# Substitutions in a nanobody against an L7Ae-family protein

The nanobody covers a helical surface near the N terminus of its target, a ribosomal protein L7Ae/L30e/S12e/Gadd45 domain-containing protein from Eubacteriales. All structures and binding effects described here are computed, not measured.

Target sequence: MKNPKIDAYIGFAARSRNCLGGFTGVEGAIKSKKAKLVIGDVLLKENTREKLQRMCQMHGVPIIYLEEPGSAAGKHNNLCLAILDHGLAQAIRKAYEAQGVKHDGKDR

Starting nanobody sequence: QVQLAESGGGLVQPGGSLRLSCSASGGISGYIDMGWYRQAPGKQRELVASILAIDPSITNYADSVKGRFTISRDNVEKRVYLEMNNLKPEDTAVYYCNAWQGWKDYWGQGTQVTVSS

Predicted complex (target, then binder):
């Protein structure tokens, strides 16, 4: 289910040059420690999803999954994004936890 | 059509302050995000500050103005302000109000800010 507030945060990040899209760009942002949050599309294939999750774990970068995050960033066909601004990353995570995920710790 | 009206530019001495104001009007449906860009002679237009309509606590600033400029908006009206403090000669530029909805941008005519002795 899409969340208009999260979509607005992502769009704002993109327009503020605080958002990179695509696996290569996201990987580079994780490794250079610029990524403050990674957003994967729920449609990511299992192998790519696992690789992305492992990279985030290795580098201490939080990751969440959304429907069509590339569209919210104006980066159609991109299945992953990196948010480069801490404040925007926190706002997105807070909204994600409040709307899409219960705080019971069961989901991975 | 969305129309942007700017005010507040002028001539100030280094270290001085100015406050820019911009209002958006016209057939606006839903949230419209707003910000300020500037363009100095011979340079490209650059983002100065922007503020998210749905959550105005979310702002963005160019590195060169952080700590000196503050963007804010009227919660009820589609109006944005830029408080500019400790102005420097390199802040001299035409300042443009910008608004956007989705991927459609709107621009004001610009207001000149000149920082000189």
């Amino acid at each position: 289910m899409k969340n208009p507030k999260i979509d607005a945060y992502i769009g704002f990040a993109a327009r503020s040059r605080n958002c990179l899209g695509g696996f290569t760009g996201v990987e580079g942002a994780i490794k250079s420690k610029k990524a403050k949050l990674v957003i994967g599309d729920v449609l990511l294939k299992e192998n790519t999803r696992e690789k992305l999750q492992r990279m985030c774990q290795m580098h201490g970068v939080p990751i969440i999954y959304l429907e069509e995050p590339g569209s919210a960033a104006g980066k159609h066909n991109n299945l992953c994004l990196a948010i480069l601004d801490h404040g925007l990353a926190q706002a997105i995570r807070k909204a994600y936890e409040a709307q899409g995920v219960k705080h019971d710790g069961k989901d991975r | 059509q969305v129309q942007l009206a700017e005010s507040g530019g002028g001539l100030v001495q280094p270290g001085g302050s100015l406050r820019l104001s911009c209002s958006a009007s016209g057939g606006i449906s839903g949230y419209i995000d707003m910000g300020w860009y500037r363009q100095a002679p011979g340079k490209q237009r650059e983002l100065v500050a922007s503020i998210l309509a749905i959550d105005p606590s979310i702002t963005n600033y160019a590195d060169s103005v952080k700590g000196r400029f503050t963007i804010s908006r009227d919660n009820v009206e589609k109006r944005v302000y830029l408080e500019m403090n400790n102005l420097k000669p390199e802040d001299t530029a035409v300042y443009y109000c910008n608004a956007w909805q989705g991927w459609k941008d709107y621009w004001g005519q610009g207001t000149q800010v000149t920082v000189s002795s």

Residues are numbered sequentially along each chain, without an antibody numbering scheme. The covered surface includes target Lys5, Ala8, Tyr9, Phe12, Arg15 and Ser16, with Leu88 nearby. Each mutant is built on and compared with the reference, the best design so far, which is initially the starting nanobody.

## 1. Tryptophan 100 to isoleucine

With tryptophan 100 changed to isoleucine, the binder is predicted to associate with the target less readily than the reference. Trp100, in CDR3, lies against target Phe12 and Arg15, whereas the mutant cannot be placed with confidence. A flat aromatic ring may suit the arginine's guanidinium group better than a branched aliphatic chain does.

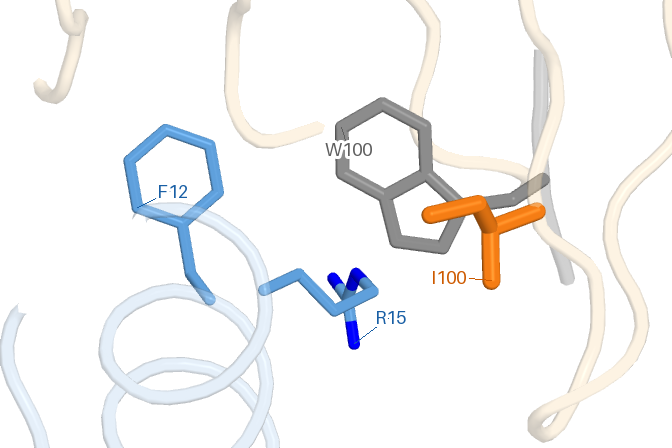
Tryptophan 100 to isoleucine beside target Phe12 and Arg15, with the old side chain gray, the new one orange and target residues blue. Dashes in these pictures mark polar contacts in a single prediction; the discussion ignores those that don't recur across predictions.

## 2. Isoleucine 54 to tyrosine

Set against the reference, the isoleucine 54 to tyrosine mutant shows far inferior predicted binding. Ile54, in CDR2, rests on target Lys5, whose long aliphatic stem offers a nonpolar surface. The mutant has no reliable bound model, so the ring may be hard to accommodate in this version of the binder.

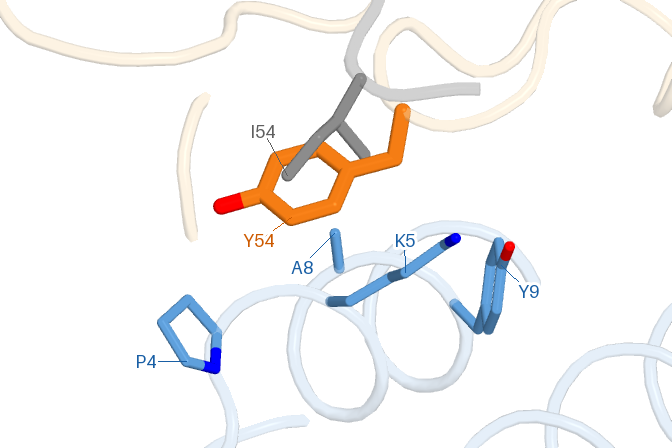
Isoleucine 54 to tyrosine, with target Pro4, Lys5, Ala8 and Tyr9.

## 3. Leucine 52 to glycine

If leucine 52 is changed to glycine, the binder is expected to bind far worse. This CDR2 leucine nestles among target Ala8, Tyr9 and Phe12, and without it the binding geometry is uncertain. Glycine probably leaves a gap in the hydrophobic contact and may loosen the loop.

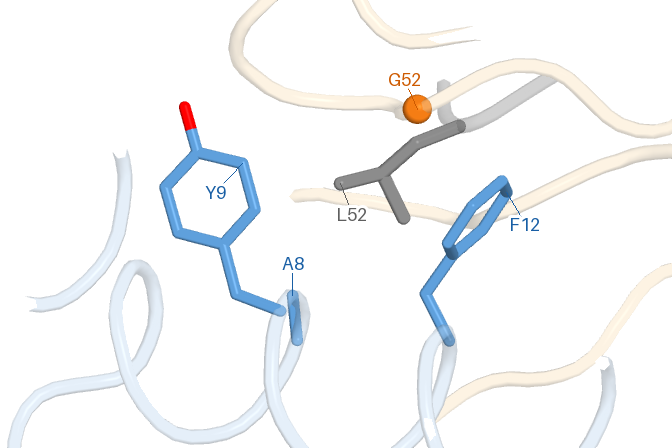
Leucine 52 to glycine, with target Ala8, Tyr9 and Phe12.

## 4. Threonine 59 to tryptophan

Between the reference and the threonine 59 to tryptophan mutant, the predictions favor the reference by far. Thr59, in CDR2, only grazes target Phe12, and the mutant yields no dependable complex. So marginal a contact does not explain the loss, though the large indole might disturb neighboring binder residues Ile58 and Asn60, which both meet Phe12.

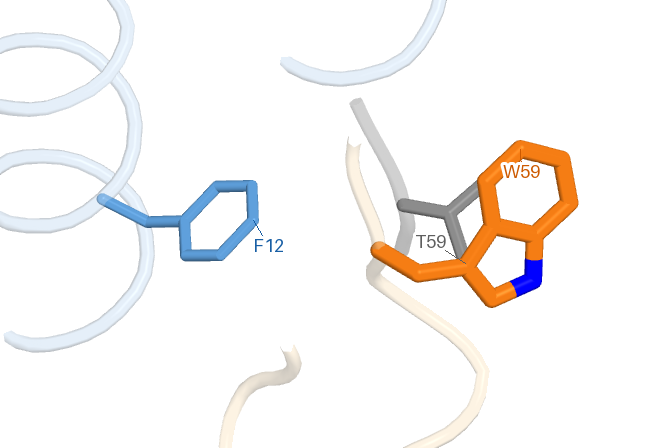
Threonine 59 to tryptophan, with target Phe12.

## 5. Isoleucine 54 to tyrosine and tryptophan 100 to tyrosine

The mutant combining isoleucine 54 to tyrosine with tryptophan 100 to tyrosine is dropped, as its predicted binding is far worse. The original residues contact target Lys5 and the Phe12–Arg15 pair, respectively, while neither tyrosine can be reliably located on the target. Tyr54 alone already causes a large loss, so this result says little about Tyr100.

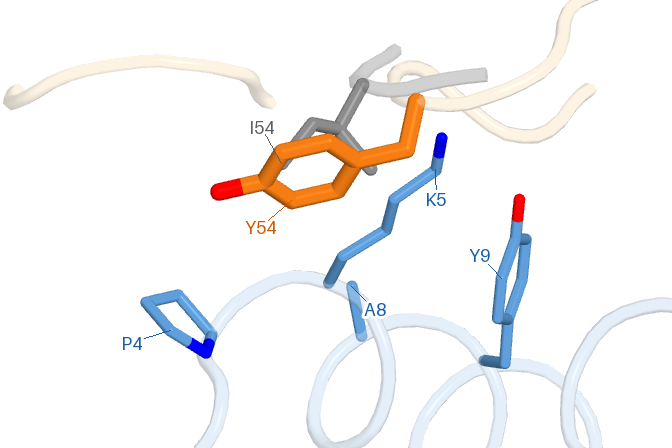
The isoleucine 54 to tyrosine substitution of this double mutant, with target Pro4, Lys5, Ala8 and Tyr9.

## 6. Serine 50 to threonine

The serine 50 to threonine mutant is predicted to associate much less readily than the reference. Ser50, in CDR2, sits against target Phe12, and the mutant has no well-defined placement. Threonine adds only a methyl group, which suggests that there is little spare room beside the phenyl ring.

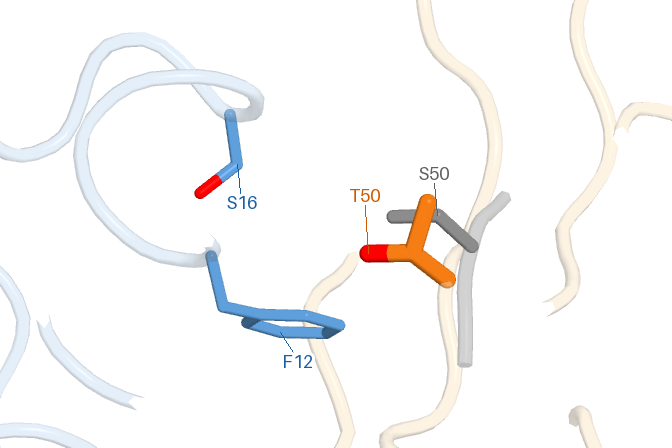
Serine 50 to threonine, with target Phe12 and Ser16.

## 7. Isoleucine 54 to arginine

When isoleucine 54 to arginine is compared with the reference, its computed binding is inferior. A nonpolar neighbor of target Lys5 becomes positively charged, and the bound arrangement is no longer certain. Repulsion from the lysine is plausible, although the loss with uncharged tyrosine indicates that charge is not the only consideration here.

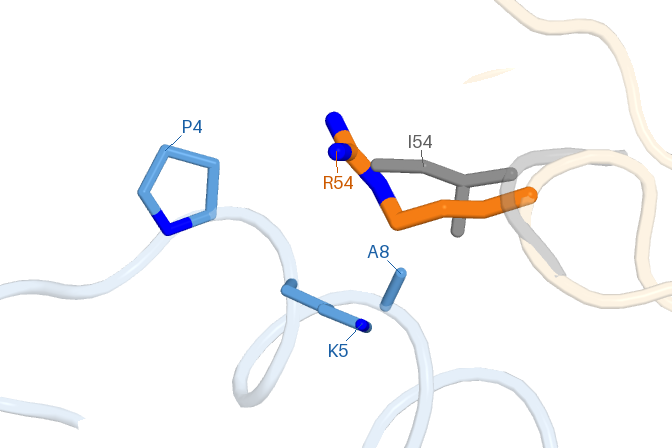
Isoleucine 54 to arginine, with target Pro4, Lys5 and Ala8.

## 8. Alanine 53 to isoleucine and tryptophan 100 to tyrosine

If alanine 53 is changed to isoleucine and tryptophan 100 to tyrosine, the binder is expected to bind better. Position 53, in CDR2, makes no sustained target contact before or after. Tyr100 keeps the tryptophan's contact with target Arg15 but gives up Phe12, while binder Asp33, in CDR1, now meets Phe12 and forms a salt bridge with Arg15.

The smaller ring may let Asp33 approach, or Ile53 may settle the loops, but neither substitution is tested alone. Both are carried into the new reference.

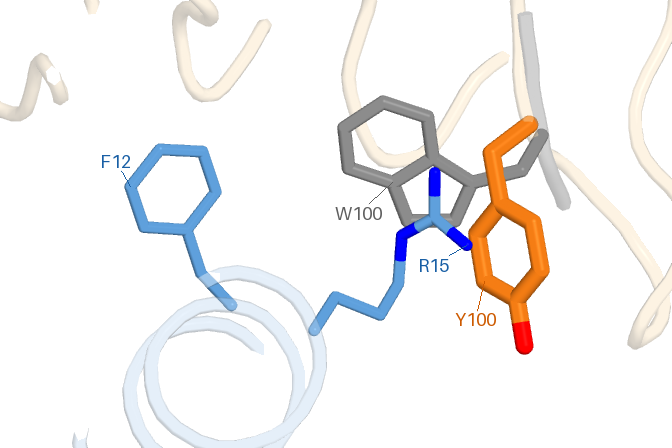
The tryptophan 100 to tyrosine substitution of this double mutant, with target Phe12 and Arg15.

## 9. Isoleucine 54 to tyrosine

Of the new reference and its isoleucine 54 to tyrosine mutant, neither is clearly the better predicted binder. Tyr54 preserves the contact with target Lys5 and adds a hydrogen bond to it, without evident benefit, so Ile54 stays. The same substitution is very costly in the starting design, showing that its effect depends on the rest of the binder.

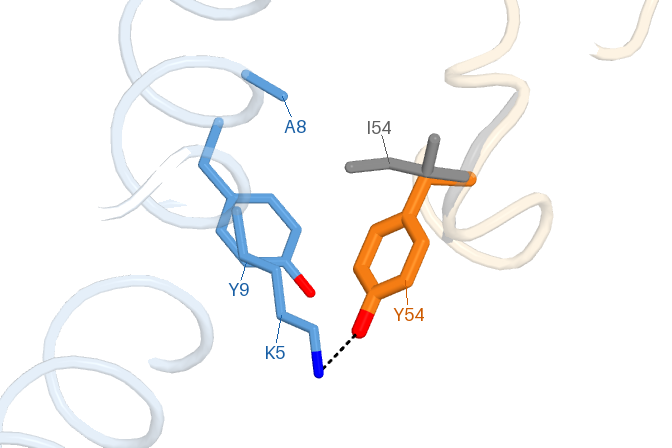
Isoleucine 54 to tyrosine, with target Lys5, Ala8 and Tyr9.

## 10. Tryptophan 103 to glycine

The tryptophan 103 to glycine mutant is kept as the new reference, since it is predicted to bind better. Trp103, in CDR3, leans on target Gly74, outside the main helical patch, while Gly103 has no lasting target contact. The contacts do not explain the gain, but shedding a bulky peripheral group may let the loop sit more comfortably.

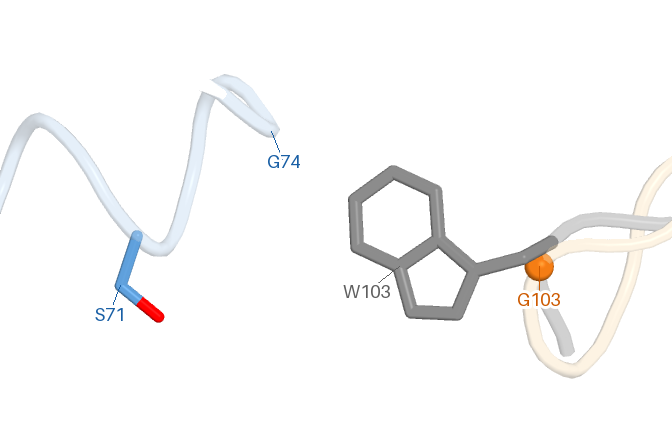
Tryptophan 103 to glycine, with target Ser71 and Gly74.

## 11. Isoleucine 51 to glycine

With isoleucine 51 changed to glycine, the binder is predicted to associate far less readily. Either residue at this CDR2 position only brushes target Phe12, but the effects spread. Binder Ser50 loses Phe12 and Ile54 loses a contact it has acquired with target Ala8, while binder Tyr31 gains one with Lys5. Ile51 probably supports the shape of CDR2 from within.

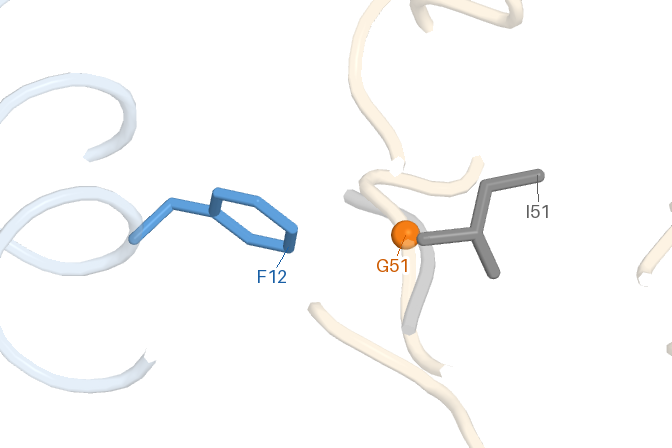
Isoleucine 51 to glycine, with target Phe12.

## 12. Leucine 52 to methionine and tyrosine 100 to glutamate

Measured only in prediction against the reference, the mutant with leucine 52 to methionine and tyrosine 100 to glutamate binds far worse. Leu52 contacts target Ala8, Tyr9 and Phe12, and Tyr100 contacts Arg15; the mutant gives no trustworthy complex. Flexible methionine may fit less snugly, and glutamate removes a ring while adding charge near binder Asp33 and Asp105, which already pair with Arg15. The two effects cannot be separated.

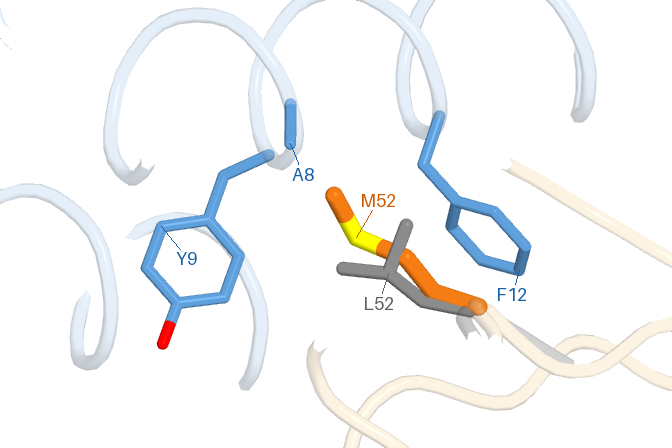
Leucine 52 to methionine, with the mutant overlaid on the reference's pose beside target Ala8, Tyr9 and Phe12.

## 13. Isoleucine 32 to leucine

If isoleucine 32 is changed to leucine, the binder is expected to bind better. Ile32, in CDR1, has no persistent target contact, whereas Leu32 reaches target Ala8 and Gly11. These small residues leave a shallow stretch on the helix, which leucine, branching farther from the backbone, appears better shaped to cover. Leu32 joins the reference.

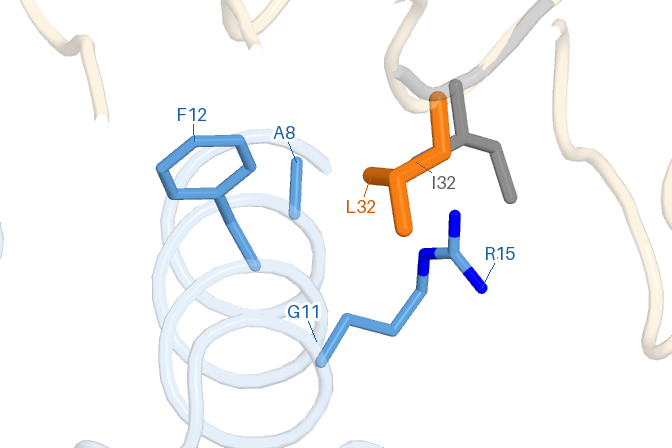
Isoleucine 32 to leucine, with target Ala8, Gly11, Phe12 and Arg15.

## 14. Isoleucine 54 to tryptophan

Of the reference and the isoleucine 54 to tryptophan mutant, the reference is much the better predicted binder. Trp54 retains target Lys5 and Ala8 and extends to Tyr9, and binder Asn60, in the framework, gains a hydrogen bond to target Asn18. However, Leu32 loses Gly11. The indole may shift the binder on the helix, giving a poorer fit despite the added contacts.

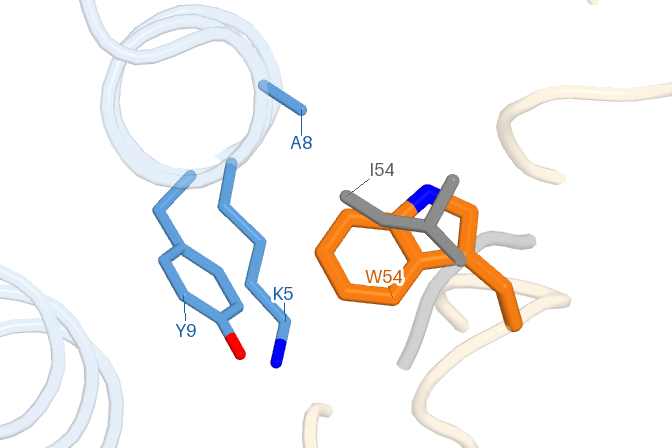
Isoleucine 54 to tryptophan, with target Lys5, Ala8 and Tyr9.

## 15. Aspartate 33 to tyrosine and aspartate 105 to arginine

The mutant combining aspartate 33 to tyrosine with aspartate 105 to arginine is discarded, with far worse predicted binding. Both salt bridges to target Arg15 disappear, and the binder adopts a different pose. Tyr33 leaves Phe12 and Arg15 to hydrogen-bond with target Asp85 and the Gly87 backbone, while Arg105, in CDR3, finds no stable partner. The acidic pair probably helps orient the binder, though the share of each residue is unknown.

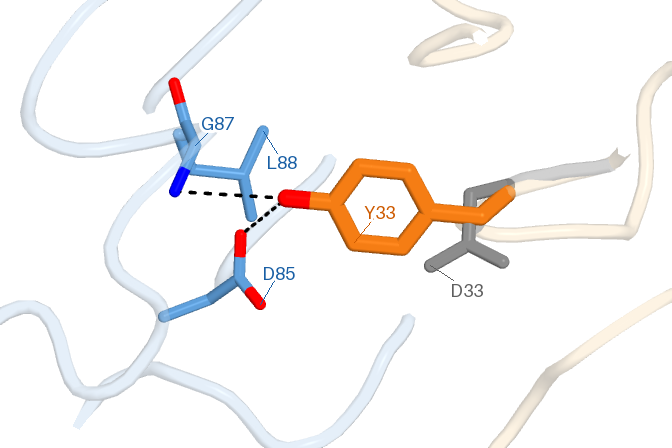
Aspartate 33 to tyrosine, with the reference binder overlaid on the new pose beside target Asp85, Gly87 and Leu88.

## 16. Isoleucine 58 to tyrosine

The isoleucine 58 to tyrosine mutant is predicted to associate about as readily as the reference. This CDR2 position keeps target Tyr9, Phe12 and Leu88, and the longer tyrosine also reaches Ala91 and hydrogen-bonds to the Gly87 backbone. Binder Ser50 and Asn60 both lose Phe12, which may offset those gains. Ile58 is retained.

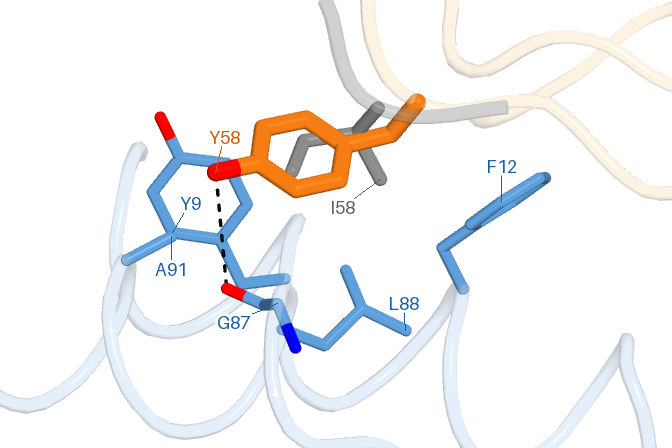
Isoleucine 58 to tyrosine, with target Tyr9, Phe12, Gly87, Leu88 and Ala91.

## 17. Aspartate 33 to lysine and threonine 59 to phenylalanine

Compared with the reference, the mutant with aspartate 33 to lysine and threonine 59 to phenylalanine has far inferior computed binding. Its position on the target is unresolved. Lysine replaces a salt-bridge partner of target Arg15 with a like charge, and phenylalanine puts a ring where Thr59 only skims Phe12. Either could be responsible, as tryptophan at position 59 is very costly by itself.

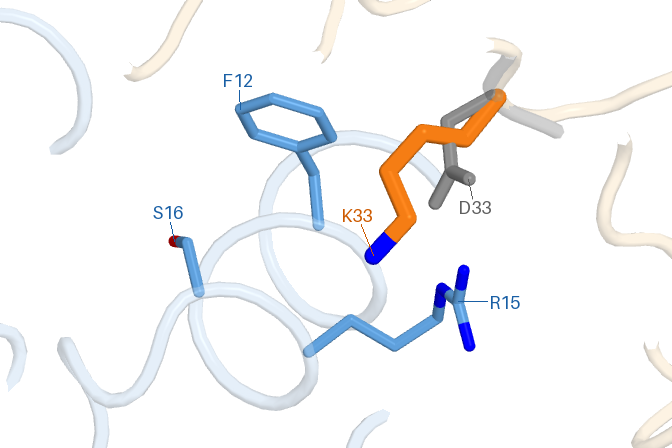
Aspartate 33 to lysine, with the mutant overlaid on the reference's pose beside target Phe12, Arg15 and Ser16.

## The final design and what the target favors

The best design is mutant 13, which carries isoleucine 32 to leucine, alanine 53 to isoleucine, tryptophan 100 to tyrosine and tryptophan 103 to glycine. It is predicted to bind far better than the starting nanobody, with a confidently modelled interface.

Final nanobody sequence: QVQLAESGGGLVQPGGSLRLSCSASGGISGYLDMGWYRQAPGKQRELVASILIIDPSITNYADSVKGRFTISRDNVEKRVYLEMNNLKPEDTAVYYCNAYQGGKDYWGQGTQVTVSS

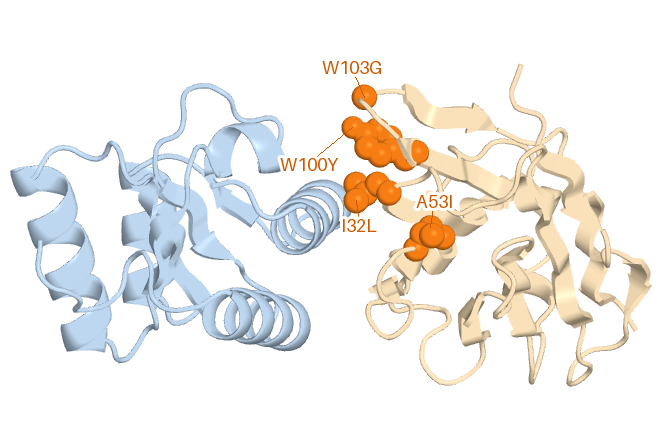
The final complex, with the target pale blue, the binder pale orange and the side chains that differ from the start as orange spheres.

The predictions favor close nonpolar coverage of the target's N-terminal helix. Binder Leu52 and Ile58 sit against target Tyr9 and Phe12, Leu32 covers Ala8 and Gly11, and Ile54 meets Lys5 and Ala8. Small Ser50 and framework Asn60 flank Phe12, Asp55 hydrogen-bonds to Tyr9, and Ile51 appears to brace CDR2.

Around target Arg15, the favored arrangement has acidic residues at binder positions 33 and 105, a hydrogen bond from Asn98 and an aromatic ring at position 100. Positive charge at 33 or 105 is disfavored, although that evidence comes from double mutants. At the edge of the site, glycine is preferred to tryptophan at position 103.

The predictions argue against glycine at 51 or 52, added bulk at 50 or 59, and arginine or tryptophan at 54. Tyrosine at 54 or 58 is at best neutral despite its extra hydrogen bonding, so the modelled interface seems to reward a close fit around Phe12 and Arg15 more than a wider reach.